# Reading a minibinder interface on DinB

The binder covered a mostly helical surface of the bacterial damage-inducible protein DinB, where nonpolar side chains lay among polar groups and positive charges from nearby loops.

Target sequence: MSALTETWQIHNRINIYLLDAIEEAHLTDTLSSKGRNVGEQFAHINNVRLMWLKAADASLLEGLPKIEKGNISKENLTDAMNRSAAAIEQLFDRSVDGKIKGFKPHATAFLGYLISHESHHRGQIMLALKQSGHPVSQKVQYGIWEWGVR

Starting minibinder, 92 residues: SKEEYLKEFKKLAKGFSEEESKILISLFSELLNGEWLSGEEIEALAKLISFSEELHEFFYEVAEEIEDEIPDNEPQFYQILQAARDYKKKRR

The two are predicted to dock like this:
């Protein structure tokens, strides 16, 4: 297993760890009336992965659900994100000369892009929860940084 | 609005052949509806946009203005803009 694939797997487990810690009822928490709520932020994370898969290798999209607003639940988000993560793993495993079709400059930068993008949305998720009176525990706040453990 | 964006895009696409205009309009309409383009479609759209400064500038304006209206495909707008810029750089 490559370091890219291992790093991606750890990152996805961190996202799932956070999602697992969030109550179903709090998926509707939001920072603003016009922005994405917590559940929509997780759906967005998943759906952007699918968008990149379509651009890079559409064969990897087979059987992967896009999460729409009417389908947001912890169960659906968890299933979708684990499946989209597995497809992104295959994209890394199939990469030629360290490149990802449609993304510059290389596969390592693509990994960095995905982690950066999804961490950006995790920050918005955690802030929405906190400002709604539903902050994740201090244990979870620390746990999302424990890359050696997840 | 999506209708206004599509109307203006069609106007700007008139400078292309009938075949090219159909491609431009079809792919732009898919993006406005929140659909994801394949890699081949992205390259086709970007290449055509690269031939028209007006389309490139309009596409950029749309990308900046629609972030909240088409929530899950906004990275493709920036991907297409980057590819169009690259095609323009490669040409003389």
């Amino acid at each position: 297993m490559s370091a890219l694939t291992e790093t991606w797997q750890i990152h996805n487990r961190i996202n799932i760890y956070l999602l697992d810690a969030i109550e179903e009822a709090h998926l509707t928490d939001t920072l603003s009336s016009k922005g994405r709520n917590v559940g929509e932020q997780f759906a967005h994370i998943n759906n952007v992965r699918l968008m990149w898969l379509k651009a890079a290798d559409a064969s990897l999209l087979e059987g992967l659900p896009k999460i729409e607003k009417g389908n947001i639940s912890k169960e659906n988000l968890t299933d979708a994100m684990n499946r989209s993560a597995a497809a992104i793993e295959q994209l890394f495993d199939r990469s030629v000369d360290g490149k990802i079709k449609g993304f510059k400059p290389h596969a390592t930068a693509f990994l960095g892009y995905l982690i950066s993008h999804e961490s950006h949305h995790r920050g918005q998720i955690m802030l929405a929860l906190k400002q709604s009176g539903h902050p994740v525990s201090q244990k979870v706040q620390y746990g999302i940084w424990e890359w050696g453990v997840r | 609005s999506k209708e206004e964006y599509l109307k203006e895009f069609k106007k700007l696409a008139k400078g292309f052949s009938e075949e090219e205009s159909k491609i431009l309009i079809s792919l732009f309409s898919e993006l406005l509806n929140g659909e994801w383009l394949s890699g081949e479609e992205i390259e086709a759209l970007a290449k055509l946009i690269s031939f028209s400064e007006e389309l490139h500038e309009f596409f950029y304006e749309v990308a900046e203005e629609i972030e909240d209206e088409i929530p899950d495909n906004e990275p493709q707008f920036y991907q297409i803009l980057q590819a169009a810029r690259d095609y323009k750089k490669k040409r003389r």

On the target, Leu50, Met51 and Trp52 offered nonpolar surface, His44 and Asn47 offered hydrogen bonds, and Arg36, Lys54, Lys66, Lys101 and Lys104 supplied positive charge. The binder approached with its loops and its third and fifth helices.

Every structure and outcome here was computed, with no affinity measurements behind it. Each trial made replacements in the current lead, the best binder up to that point, and was compared with it.

## 1. W36F

Binding after W36F was predicted to be much stronger. The binder's loop residue Trp36 had packed against target Asn47, Leu50, Met51, Lys54 and Lys66, with a backbone hydrogen bond to Lys54, and Phe36 kept all of this. Elsewhere, binder Ile70 gained packing and a backbone hydrogen bond with target Arg36, and binder Asp72 formed a salt bridge to that arginine. The smaller ring may have let the binder settle more closely. This design became the current lead.

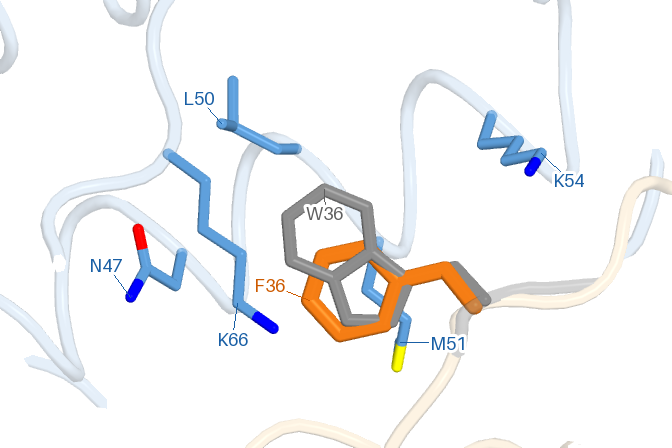
W36F beside target Asn47, Leu50, Met51, Lys54 and Lys66, with the old side chain gray, the new one orange and target residues blue. In every panel, a dashed line is a polar contact in that particular model; the text follows the consensus of the predictions, so the two can differ.

## 2. F36M, Q76L and Q79L

The binder bearing F36M, Q76L and Q79L underperformed the current lead in the predictions. Met36 lost the ring's contacts with target Asn47 and Lys66 and the backbone bond to Lys54. In helix 5, Leu76 still touched target Met51, while Leu79 kept target Trp52 but lost glutamine's hydrogen bond to the Gly102 backbone. Binder Glu74 gained a salt bridge to target Arg36, but Ile70 left it. No single replacement could be blamed, and none was kept.

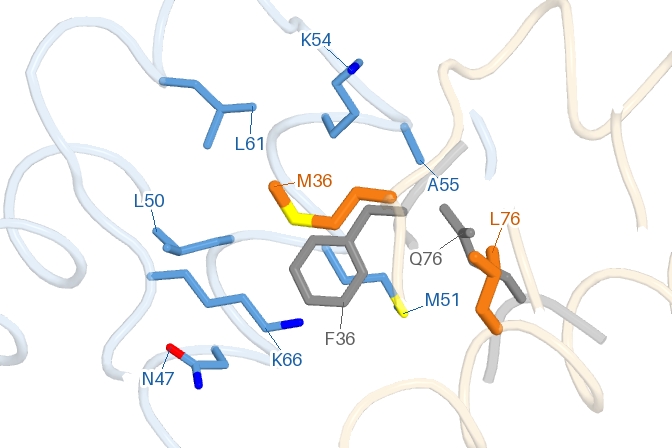
F36M and Q76L near target Asn47, Leu50, Met51, Lys54 and Lys66.

## 3. G39W, P75L and Q79N

The computed outcome of G39W, P75L and Q79N for engagement of the target was an improvement. In helix 3, Gly39 had only grazed the target, whereas Trp39 packed against its Ala55, Lys101 and Gly102 and made a backbone hydrogen bond with Ala55. In helix 5, Leu75 covered target Val48 and Met51, where proline had covered Met51 and Trp52. Asn79 stayed against Trp52 without reaching Gly102.

Binder Glu67 and Glu74 also formed salt bridges with target Arg36 as Ile70 withdrew, and binder Asp72 packed on target His44. Added nonpolar contact plausibly helped, though this trial could not divide the credit. All three replacements were carried forward.

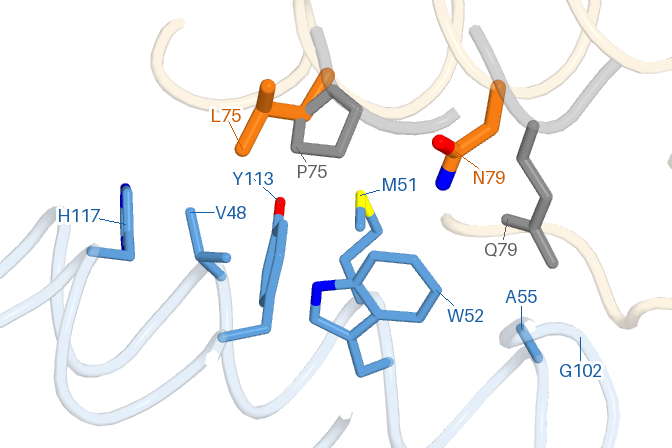
P75L and Q79N near target Val48, Met51, Trp52 and Gly102.

## 4. E35D, E67D and E74A

Predicted binding after E35D, E67D and E74A was much weaker, with no reliable bound arrangement. The binder's loop residue Glu35 had made no lasting contact, but Glu67, also in a loop, and Glu74, in helix 5, had both paired with target Arg36. Shortening one acid and removing the other may have undone that pairing, although the effects were not separated. The current lead stood.

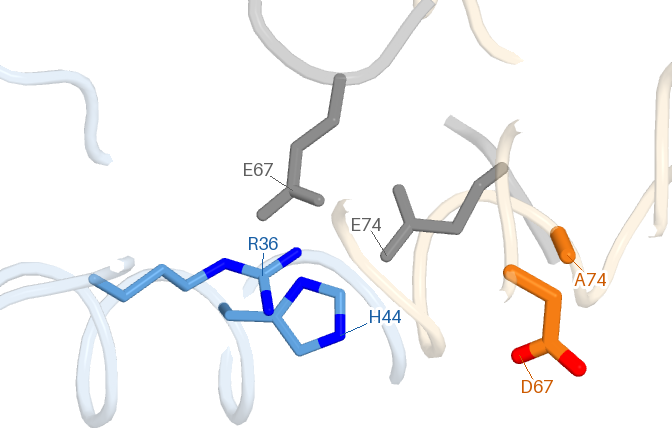
E74A and E67D with target Arg36 and His44.

## 5. Q76M

The binder bearing Q76M was predicted to fall far short of the current lead. Methionine rested on target Met51 from helix 5, as glutamine had, but binder Phe36 lost its backbone bond to target Lys54. That hinted at a shift in seating without fully explaining so large a loss. Gln76 stayed.

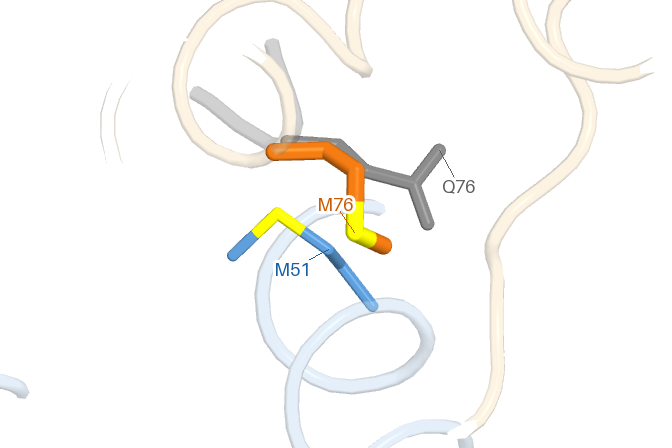
Q76M next to target Met51.

## 6. N79D

For N79D, the modelled outcome was a large loss, and the binder could not be placed with confidence. Asn79 had lain against target Trp52. Aspartate is almost the same size but charged, so the cost of stripping water from a carboxylate beside an aromatic ring was a likely cause. Asn79 was retained.

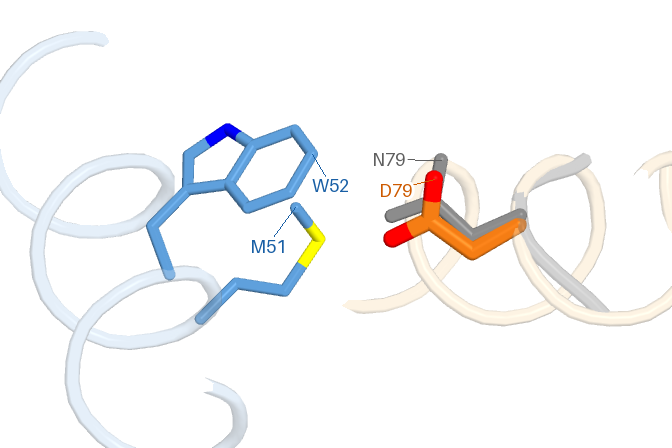
N79D laid onto the earlier design's pose, near target Met51 and Trp52.

## 7. S38R

Binding after S38R was expected to be stronger. The binder's loop residue Ser38 had merely brushed target Lys54 and Ala55, while Arg38 packed against Lys54 and Ala58. No new salt bridge appeared, so the benefit probably came from arginine's long side chain lying along the surface. This design became the current lead.

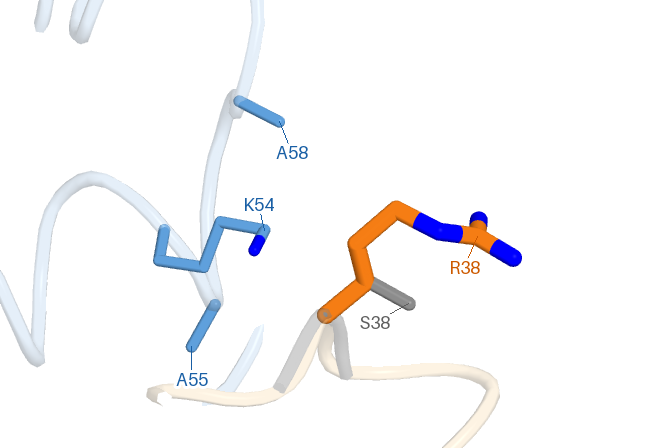
S38R beside target Lys54, Ala55 and Ala58.

## 8. N79F

The binder bearing N79F did far worse than the current lead in the predictions, finding no dependable position on the target. A phenyl ring might seem a natural partner for target Trp52, but it was probably too bulky for the space asparagine had occupied. The replacement was dropped.

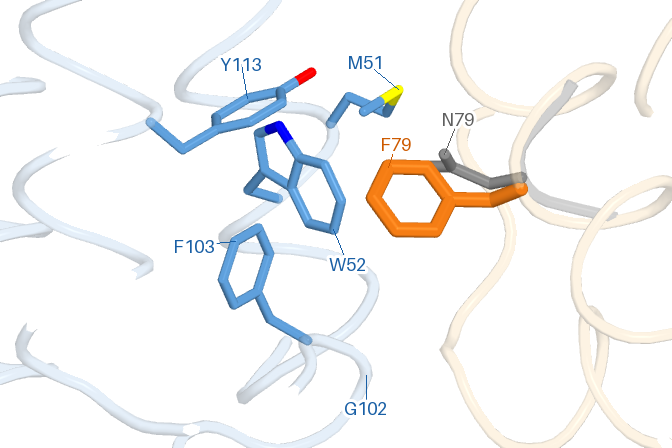
N79F laid onto the earlier design's pose, among target Met51, Trp52, Gly102, Phe103 and Tyr113.

## 9. Q82N

The predicted outcome of Q82N was a large loss, leaving the bound arrangement uncertain. Binder Gln82, in helix 5, had no persistent target contact, so the contacts offered no explanation. Asparagine suits helices less well than glutamine, which might have mattered here. Gln82 stayed.

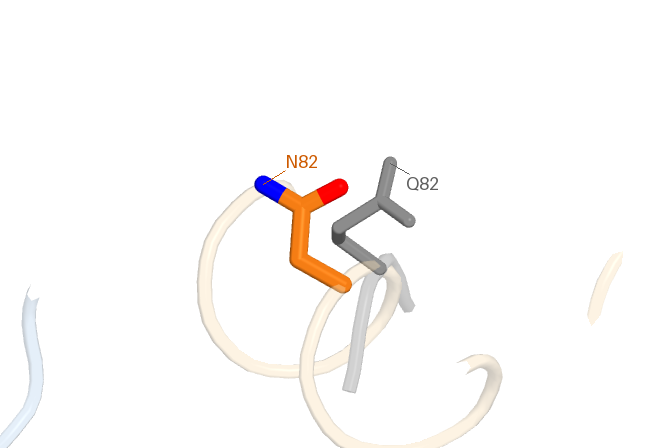
Q82N, with no target residue close enough to be drawn.

## 10. W39G

Binding after W39G was computed to be weaker. Glycine preserved the backbone hydrogen bond to target Ala55 but gave up the packing on Ala55, Lys101 and Gly102. By undoing just one replacement from trial 3, this variant showed that the tryptophan itself contributed, most likely through the surface its ring covered. Trp39 was kept.

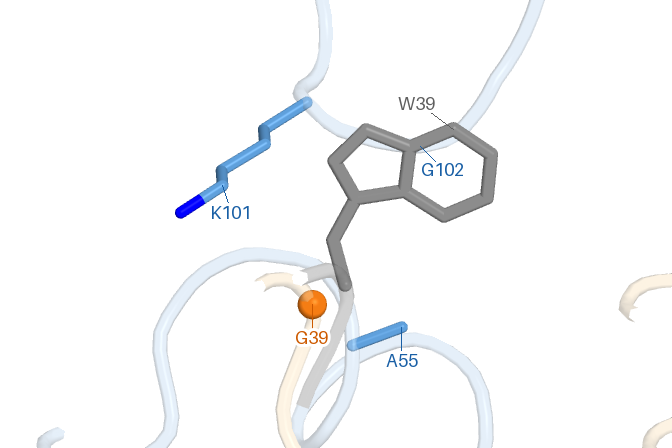
W39G near target Ala55, Lys101 and Gly102.

## 11. S21K, W39G and F51Y

The binder bearing S21K, W39G and F51Y was predicted to underperform the current lead. Binder positions 21, in helix 2, and 51, in helix 3, made no sustained target contact before or after, and Gly39 again lacked the ring's packing. Binder Ile42 gained contact with target Ala55, and binder Pro71 a backbone hydrogen bond to target Lys66, but these apparently did not compensate. Nothing was carried forward.

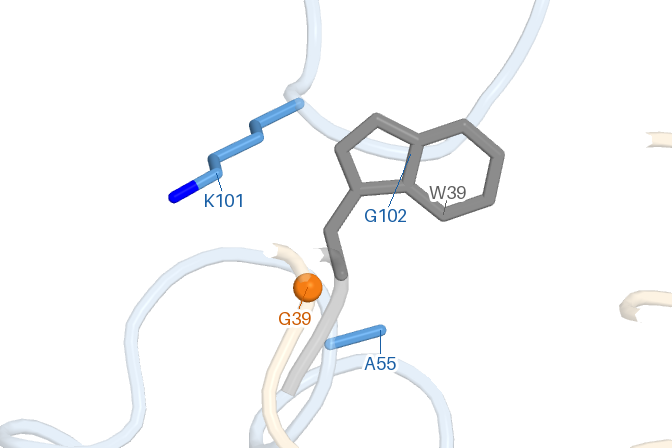
W39G with target Ala55, Lys101 and Gly102.

## 12. A83V

For engagement of the target, A83V brought essentially no predicted change. Neither alanine nor valine held a target contact from this helix 5 position. Binder Pro71 gained a backbone bond to target Lys66, with no evident benefit. The current lead kept Ala83.

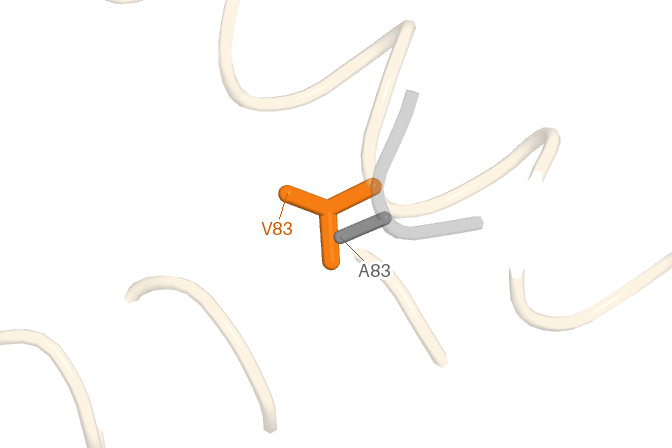
A83V, with no target residue near enough to be shown.

## 13. H56Y

Modelled binding after H56Y was much weaker, and no convincing complex emerged. Binder His56, in helix 4, had made no regular contact with the target. The larger ring might have disturbed the binder's own fold, but the contacts could not say. His56 remained.

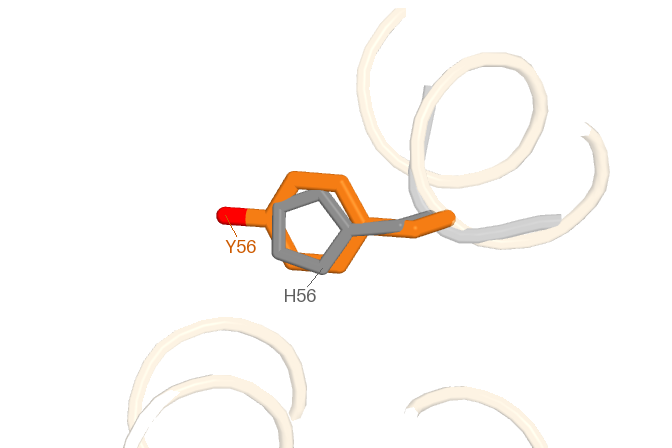
H56Y laid onto the earlier design's pose, with no target residue close enough to be drawn.

## 14. G34E

The binder bearing G34E was computed to perform worse than the current lead. Its loop residue Gly34 had scarcely reached target Lys66, whereas Glu34 made both a salt bridge and a backbone hydrogen bond to it. However, the new carboxylate also sat close to target Glu68. Repulsion, or the loss of glycine's backbone freedom, may have outweighed the new bonds. Gly34 stayed.

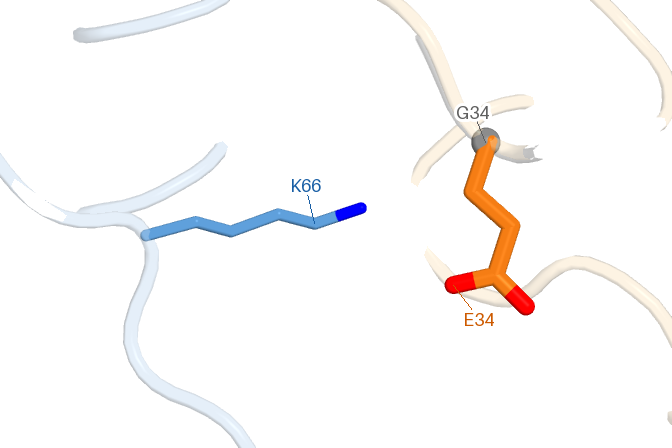
G34E beside target Lys66.

## 15. F36L

The expected outcome of F36L was a large loss, with no trustworthy placement of the binder. Phe36 had spanned target Asn47, Leu50, Met51, Lys54 and Lys66. Leucine is also nonpolar, but its shorter, branched side chain probably could not fill that site as a flat ring did. It was not kept.

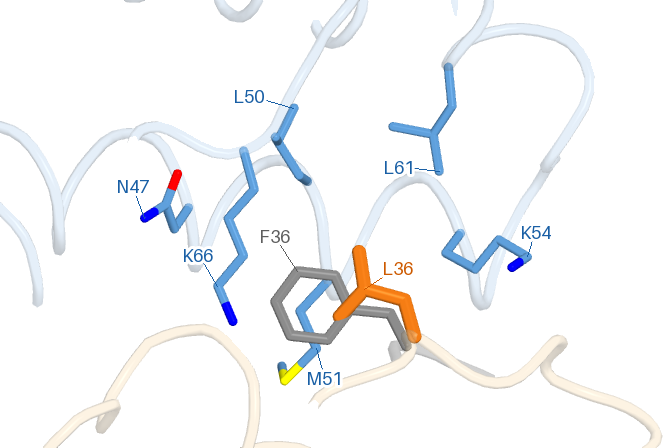
F36L laid onto the earlier design's pose, among target Asn47, Leu50, Met51, Lys54 and Lys66.

## 16. R38D

Binding after R38D was predicted to be much weaker. Asp38 touched target Lys54 but formed no salt bridge and no longer reached Ala58. Binder Trp39 lost its backbone bond to target Ala55, and binder Asp72 lost its salt bridge to target Arg36 and its packing on His44. Reach seemed to matter more here than opposite charge, and Arg38 was retained.

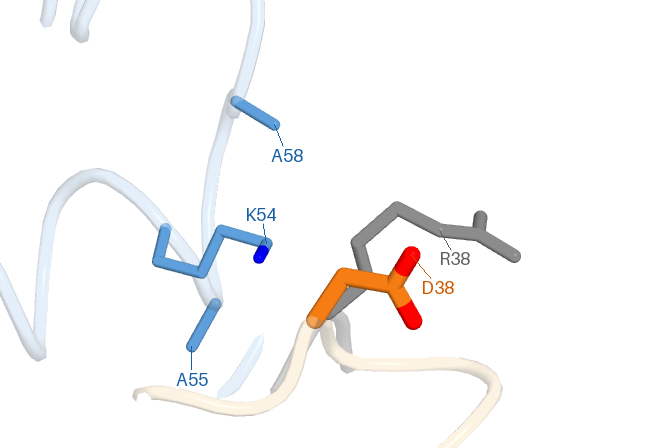
R38D near target Lys54, Ala55 and Ala58.

## 17. F36D

The binder bearing F36D fell far below the current lead in the predictions and had no well-defined bound position. Despite the target's nearby lysines, aspartate presumably removed the ring's packing while placing a charge against target Leu50 and Met51. The current lead was unchanged.

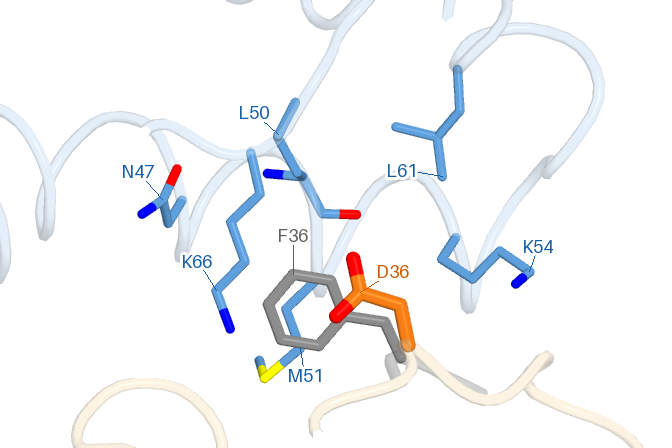
F36D laid onto the earlier design's pose, near target Leu50, Met51, Lys54 and Lys66.

## 18. F36I

The computed outcome of F36I was a large loss, again without a credible bound arrangement. Isoleucine branches close to the backbone and, like leucine, probably could not reproduce the ring's broad contact around target Leu50 and Met51. Phe36 stayed.

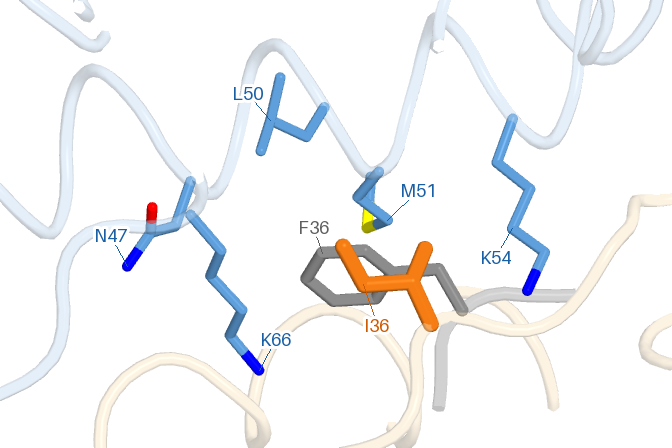
F36I among target Asn47, Leu50, Met51, Lys54 and Lys66.

## The resulting design

The best design overall came from trial 7 and carried W36F, S38R, G39W, P75L and Q79N. Its interface was modelled with confidence, and its predicted binding was far better than that of the starting binder.

Final sequence: SKEEYLKEFKKLAKGFSEEESKILISLFSELLNGEFLRWEEIEALAKLISFSEELHEFFYEVAEEIEDEIPDNELQFYNILQAARDYKKKRR

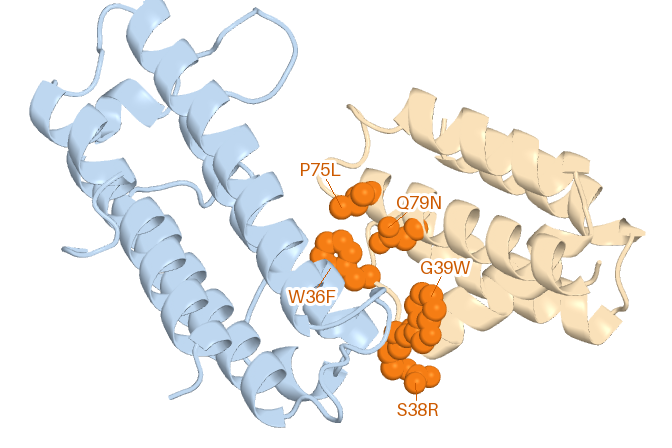
The whole final complex, with the target pale blue, the binder pale orange and side chains that differ from the start as orange spheres.

## What this target wanted from a binder

The predictions favored an aromatic ring at binder position 36, against target Leu50, Met51 and their neighbours, with phenylalanine well ahead of tryptophan. Beside it, they favored a long arginine at 38, reaching target Lys54 and Ala58, and a tryptophan at 39, covering target Ala55, Lys101 and Gly102.

In helix 5, the preferred design placed Leu75 on target Val48 and Met51, Gln76 on Met51, and a small, neutral Asn79 on Trp52, though Leu75 and Asn79 were never introduced on their own. Binder acids completed the interface: Asp72 and Glu74 paired with target Arg36, Glu40 with Lys101, and Asp86 with Lys104. Asp72 also hydrogen-bonded to target His44 and Asn47.

The predictions disfavored leucine, isoleucine or aspartate at binder position 36, aspartate at 38, glycine at 39, methionine at 76, and an acid or bulky ring at 79. Adding an acid near a target lysine did not help at 34, 36 or 38, and trimming the acids facing target Arg36 was part of a large predicted loss. Q82N and H56Y showed that even positions without lasting target contact called for caution.